Student: Which surface of the target does this minibinder cover?

Tutor: A stretch of strands and neighbouring loops on an alpha-L-rhamnosidase C-terminal domain-containing protein from Bacillota. Every structure and binding outcome we discuss is predicted, and none is measured.

Student: The target sequence is: MFRKISGIDMAAPGFKKIVIKPELTETFTWAKRTYMSEYGRIGTEWHLADKNFSINVEIPCNTTAVVYLPDGSSKEVGSGNYEFHCIV

The starting binder is: NSKEKEKILEEVKELMLEMAKEIEENPSLKEQSLELRARDKNGKTYDFEFELKKGENFEELYEKEVKEAEKILNQ

The predicted pose of the binder on its target:
Amino acid sequence: MFRKISGIDMAAPGFKKIVIKPELTETFTWAKRTYMSEYGRIGTEWHLADKNFSINVEIPCNTTAVVYLPDGSSKEVGSGNYEFHCIV
Amino acid sequence: NSKEKEKILEEVKELMLEMAKEIEENPSLKEQSLELRARDKNGKTYDFEFELKKGENFEELYEKEVKEAEKILNQ
Repeated sequence: MFRKISGIDMAAPGFKKIVIKPELTETFTWAKRTYMSEYGRIGTEWHLADKNFSINVEIPCNTTAVVYLPDGSSKEVGSGNYEFHCIV
Repeated sequence: NSKEKEKILEEVKELMLEMAKEIEENPSLKEQSLELRARDKNGKTYDFEFELKKGENFEELYEKEVKEAEKILNQ
């Protein structure tokens, strides 16, 4: 519903399971979003240069996330820091 | 042009309202922040930053941040 820019959403109560699905617009060239949940910091920072999309994600301990990239692919990750790239 | 700036402003407003709704609906969420960069057709960039903490008066913060966003867009 409010999934326009950084796309962080909750798949389980308290953000135990996290959905990250950035929805690009022609307006913004990058966005950084941070949530402080009971499990810790959830962070995203994406950049769009021409058709090159990249995103850095920070997933707190004891949580999992699914990251949907703008090319339609998805990545399931545990806690940690990750960087993903795709062509849009 | 004023139409392009109006579009940017409306998108920024939507994102601030989303932040408020998320913190209202999720009691375990203590705070959130958002940083954005918009680019107009002339290549000029506009940077916006917002932070919302649990318990803050969102209505006062929203009015303040909207005025700041308008100022950024008109500089």

How do they meet?

Tutor: The binder's first strand pairs backbone to backbone with the target between T27 and M36, while its first helix lies against target F2, I5, T27 and F28. Each trial mutates the incumbent, the best binder so far.

Student: How does E18Q/L29I affect the bound state?

Tutor: Its predicted stability is about unaltered. Helix position 18 shifts from target F2 to K4, and strand position 29 still rests on target F15 and Y35. The starting binder stays.

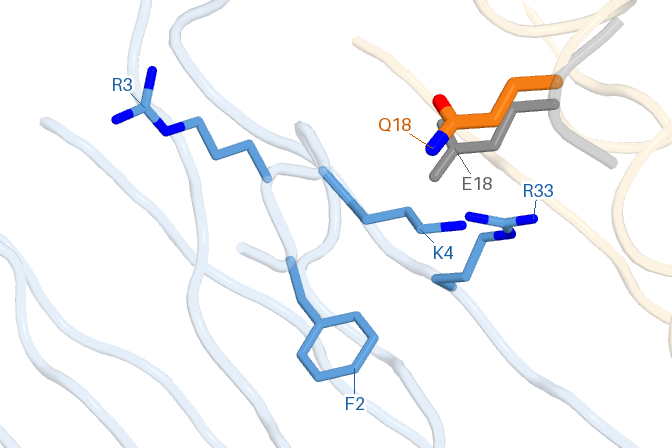
E18Q near target F2, R3, K4 and R33, with the old side chain gray, the new one orange and target residues blue. In every panel, a dashed line is a polar contact in that particular model; the text counts only contacts that most of the models share.

Student: Should E11N/E14K go into affinity maturation?

Tutor: No; it is predicted to undermine binding. On the helix, E11 hydrogen-bonds to target T25 and T27, but the shorter asparagine bonds only to T27. Binder R39 also loses its backbone pairing. Position 14 has no steady contact either way, so I suspect E11N.

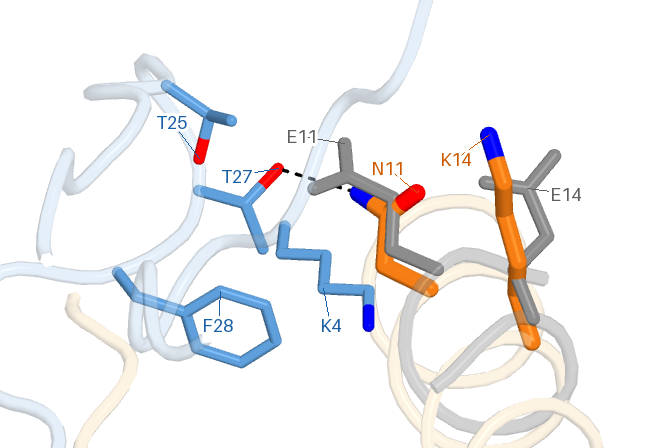
E11N/E14K with target K4, T25, T27 and F28.

Student: Is L34W/A38E predicted to be the better binder?

Tutor: No, predicted far worse. Strand position 34 still lies against target R33. Further along, glutamate replaces a small alanine against target T27 and F28 and bonds to the F28 backbone, but binder V12 loses F28 and binder R39 unpairs. Crowding is a plausible cause.

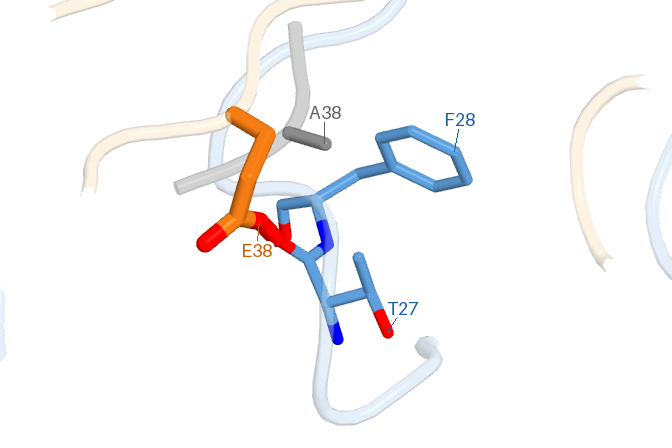
A38E beside target T27 and F28.

Student: What does I23L/Q32I/S33I do to the bound state?

Tutor: It is predicted to stabilise it, so this becomes the incumbent. Strand position 32 gives up a hydrogen bond to target R33 but stays on Y35, position 33 keeps its backbone bond to target T34, and helix position 23 makes no steady contact. Binder S28 gains a backbone bond to target E38. Isoleucine favors strands and may firm up the pairing, though no mutation is isolated.

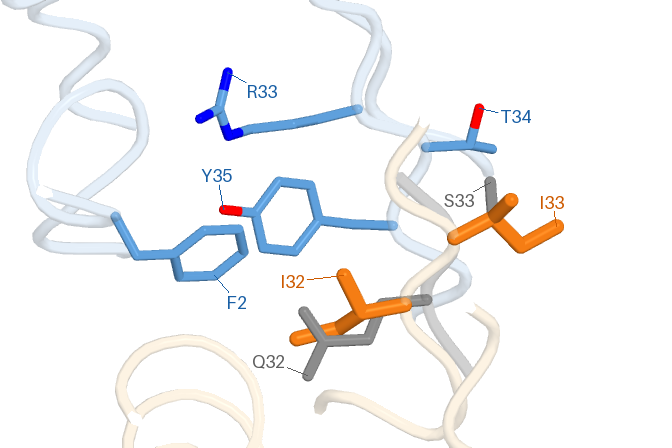
Q32I/S33I with target F2, R33, T34 and Y35.

Student: Does L34N/E35L belong in the maturation round?

Tutor: No; modelled binding suffers. Binder N34 adds a hydrogen bond to target R33, but L35 loses the side-chain contact E35 has with target K32. Removing an acid beside that lysine may cost something, as may putting asparagine in a strand.

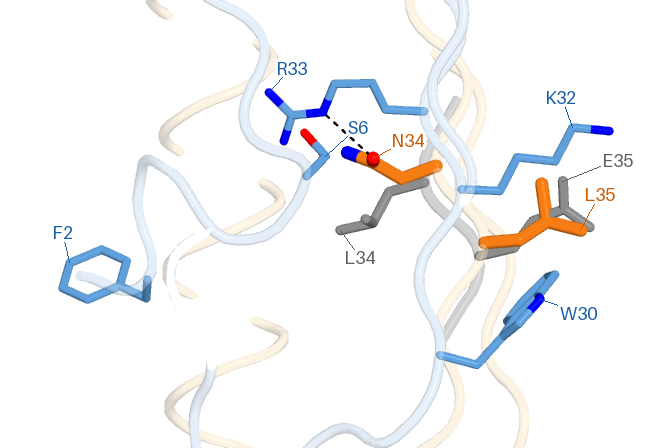
L34N/E35L with target F2, S6, W30, K32 and R33.

Student: Would I8T/E11N/R37F bind better?

Tutor: No, it is predicted to be far worse. Helix position 8 still touches target T27, and strand position 37 still lies on target W30. As before, binder N11 misses target T25 and binder R39 unpairs, which again casts suspicion on E11N.

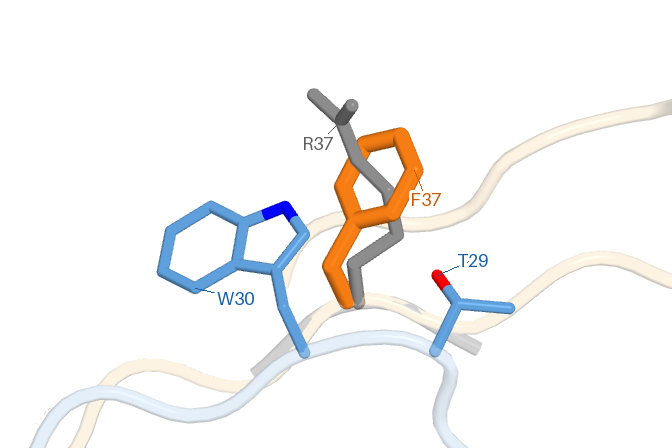
R37F beside target T29 and W30.

Student: How would you characterise the impact of E35K/L36V/A38R?

Tutor: The modelled bound state is destabilised. Binder K35 puts a positive charge near target K32, which should repel it. Strand positions 36 and 38 keep their partners, but binder E11 loses both hydrogen bonds, perhaps because arginine at 38 crowds the helix.

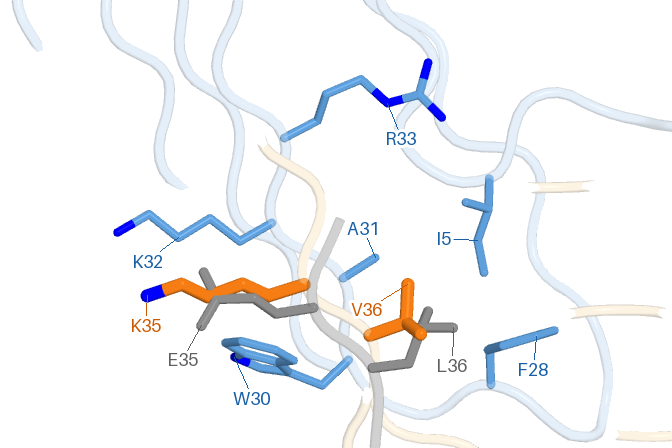
E35K/L36V with target I5, F28, W30, A31, K32 and R33.

Student: Should we take E11M/L15F/S28P forward?

Tutor: No; binding is expected to weaken. Methionine at 11 covers target T25 and T27 without hydrogen-bonding to them. The larger F15 in the binder's helix reaches target K4 and I5, while binder V12 loses target F28. Loop position 28 keeps its contacts. The missing hydrogen bonds may matter.

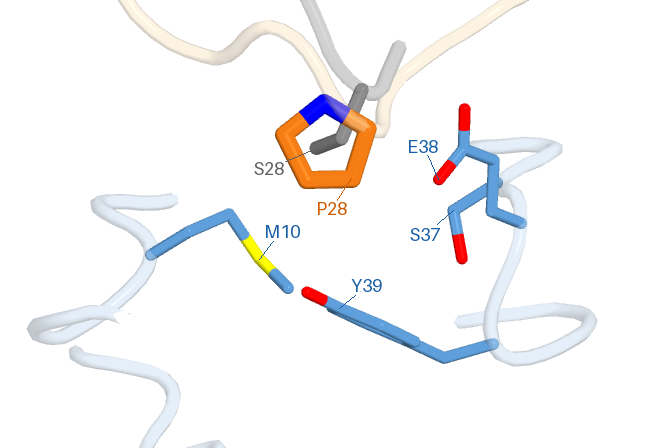
S28P with target M10, S37, E38 and Y39.

Student: Is E18K/N26D the better binder?

Tutor: Yes, predicted better, and it becomes the incumbent. Binder E18 only grazes target F2 and R3, whereas lysine settles against F2, perhaps through its long hydrocarbon stem. Loop position 26 just brushes target I8 before and after, so its share is unclear.

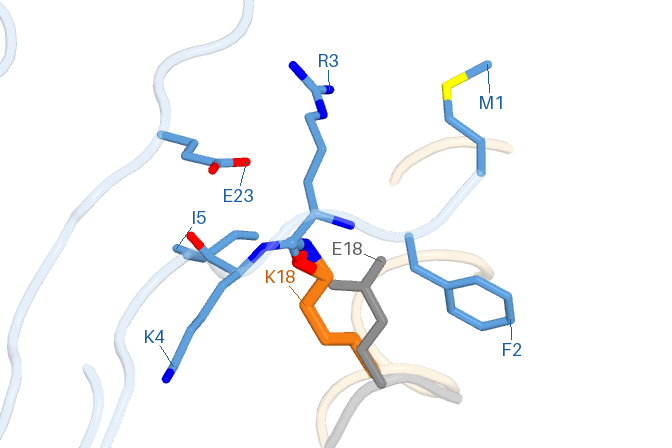
E18K with target M1, F2, R3, K4, I5 and E23.

Student: How does the complex respond to K18E/I33L/E35Y?

Tutor: It is predicted to be less stable. Glutamate at 18 leaves target F2 for R3 and K4. Strand positions 33 and 35 keep their contacts, although 35 loses its charge. This fits a preference for lysine at 18 without proving it.

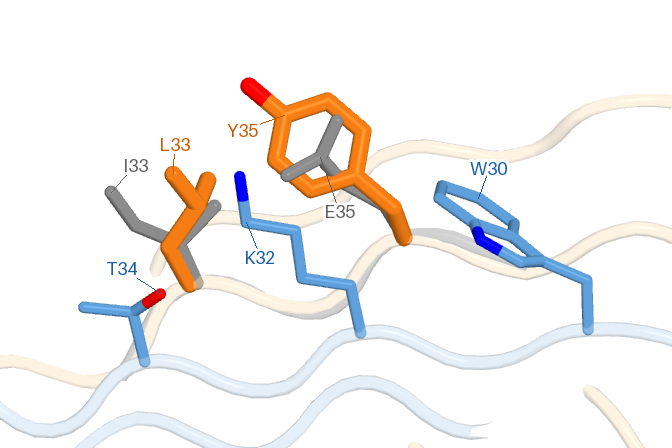
I33L/E35Y with target W30, K32 and T34.

Student: Is L29I/E31M worth including in maturation?

Tutor: It is optional; predicted binding is about unaffected, and the incumbent stays. Binder I29 keeps target Y35 but lets go of I8 and S37. Strand position 31 still pairs with target M36 through its backbone, which methionine can do as well as glutamate.

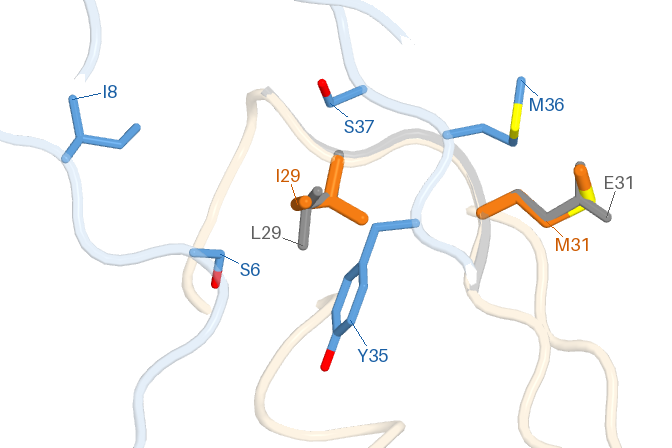
L29I/E31M with target S6, I8, Y35, M36 and S37.

Student: Does E31R/A38I come out ahead?

Tutor: No, predicted far worse. Position 31 keeps target M36, and position 38 adds target T27 to F28, so the contacts don't explain it. Still, enlarging binder A38 again accompanies a loss, suggesting limited room.

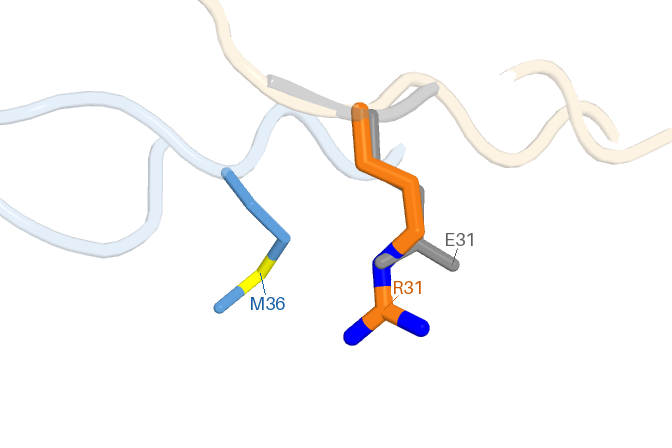
E31R beside target M36.

Student: What is the impact of E22V/L29E/R37H?

Tutor: The modelled bound state is strongly destabilised, and the binder sits differently. Helix position 22 loses its hydrogen bond to target Y35. Binder E29 leaves that ring to bond with target S37 and E38, and binder H37 pairs with target K32 instead of T29 and W30. Losing both holds on Y35 may let the strand slip.

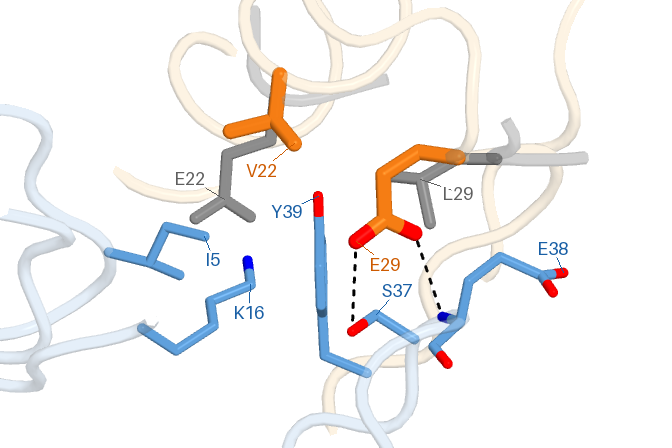
E22V/L29E with target I5, K16, S37, E38 and Y39, the old binder laid onto the new pose.

Student: Should D26L/S28L/K30V go into maturation?

Tutor: No; it is predicted to undermine binding badly. Loop positions 26 and 28 keep their contacts, and strand position 30 adds side-chain contact with target M36. Nothing there explains the drop, though the binder's loop may need polar residues.

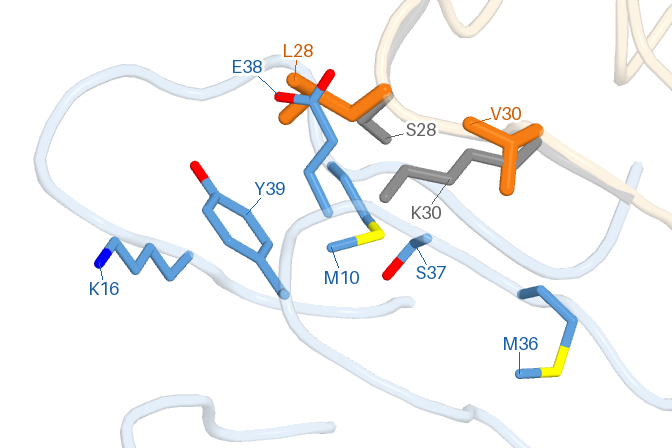
S28L/K30V with target M10, K16, M36, S37, E38 and Y39.

Student: Is L29F/I33V an improvement?

Tutor: No, predicted comparable, so the incumbent stays. Binder F29 keeps target Y35 and S37, trading I8 for I42, and binder V33 retains the backbone bond to target T34. Position 29 seems to accept varied hydrophobic shapes.

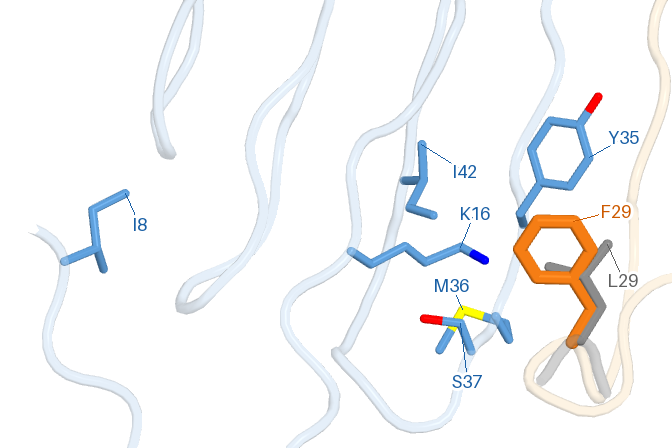
L29F with target I8, K16, Y35, M36, S37 and I42.

Student: How does L29I/L34M/E35T affect the complex?

Tutor: It is predicted to destabilise it. Binder I29 again keeps only target Y35, binder M34 stays on target R33, and the short T35 loses side-chain contact with target K32. Since L29I is tolerated in other trials, positions 34 and 35 are likelier causes.

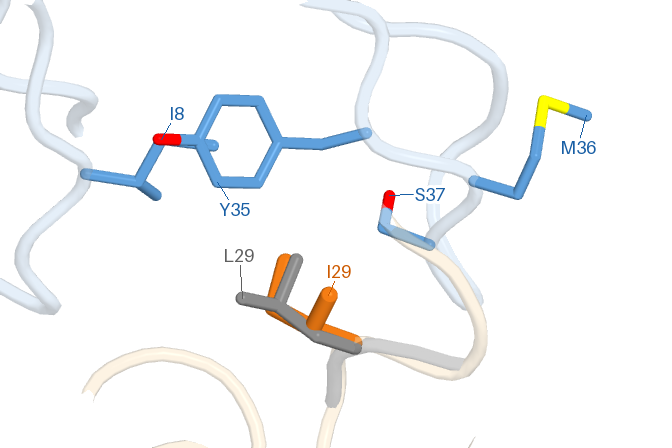
L29I with target I8, Y35, M36 and S37.

Student: Should D26E/E35M/L36Y go forward?

Tutor: No; expected binding is far weaker. Binder E26 now touches target I5, and binder M35 keeps target W30 and K32 but lacks a charge. Tyrosine at 36 meets target F28 and A31 as leucine does, yet may be too bulky: binder E11 ends up near the like-charged target E26.

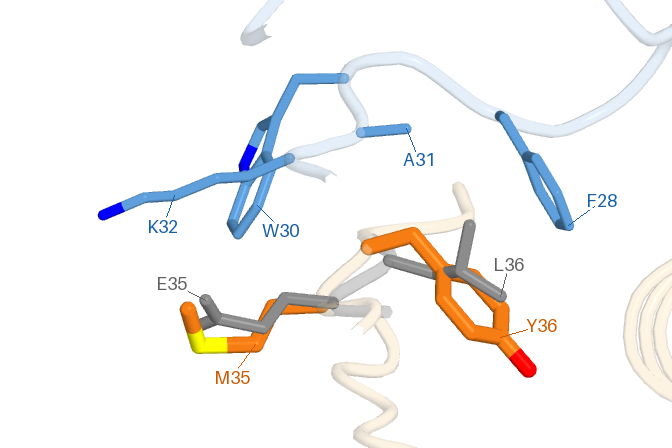
E35M/L36Y with target F28, W30, A31 and K32.

Student: Which design is best overall?

Tutor: The one carrying I23L/Q32I/S33I and E18K/N26D. It is predicted to bind far better than the start, with a confidently modelled interface.

Its sequence is: NSKEKEKILEEVKELMLKMAKELEEDPSLKEIILELRARDKNGKTYDFEFELKKGENFEELYEKEVKEAEKILNQ

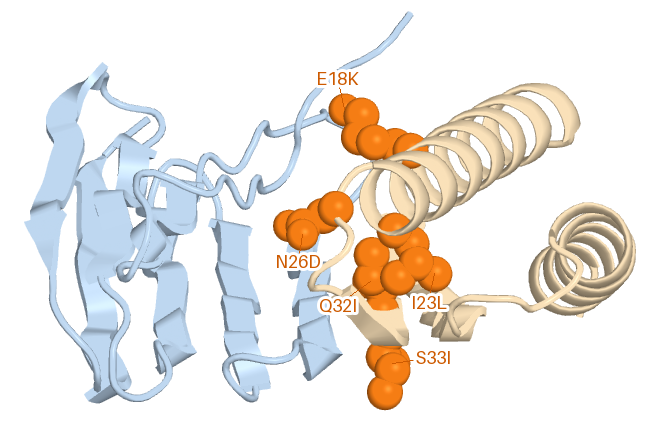
The final complex, with the target pale blue, the binder pale orange and side chains that differ from the start as orange spheres.

Student: So what does this target want from a binder?

Tutor: The predictions favor a strand paired along target T29 to M36, with beta-branched residues at binder positions 32 and 33. Around target F28, they favor binder V12, L15, L36 and a small A38. At target Y35, they favor a hydrophobic position 29 and a hydrogen bond from binder E22. They also favor binder E11 for target T25 and T27, K18 against target F2, and E35 beside target K32.

These preferences are inferred from combined mutations. On that evidence, avoid enlarging 38, replacing the glutamates at 11 or 35, putting a charge at 29, or making the loop at 26 and 28 greasy.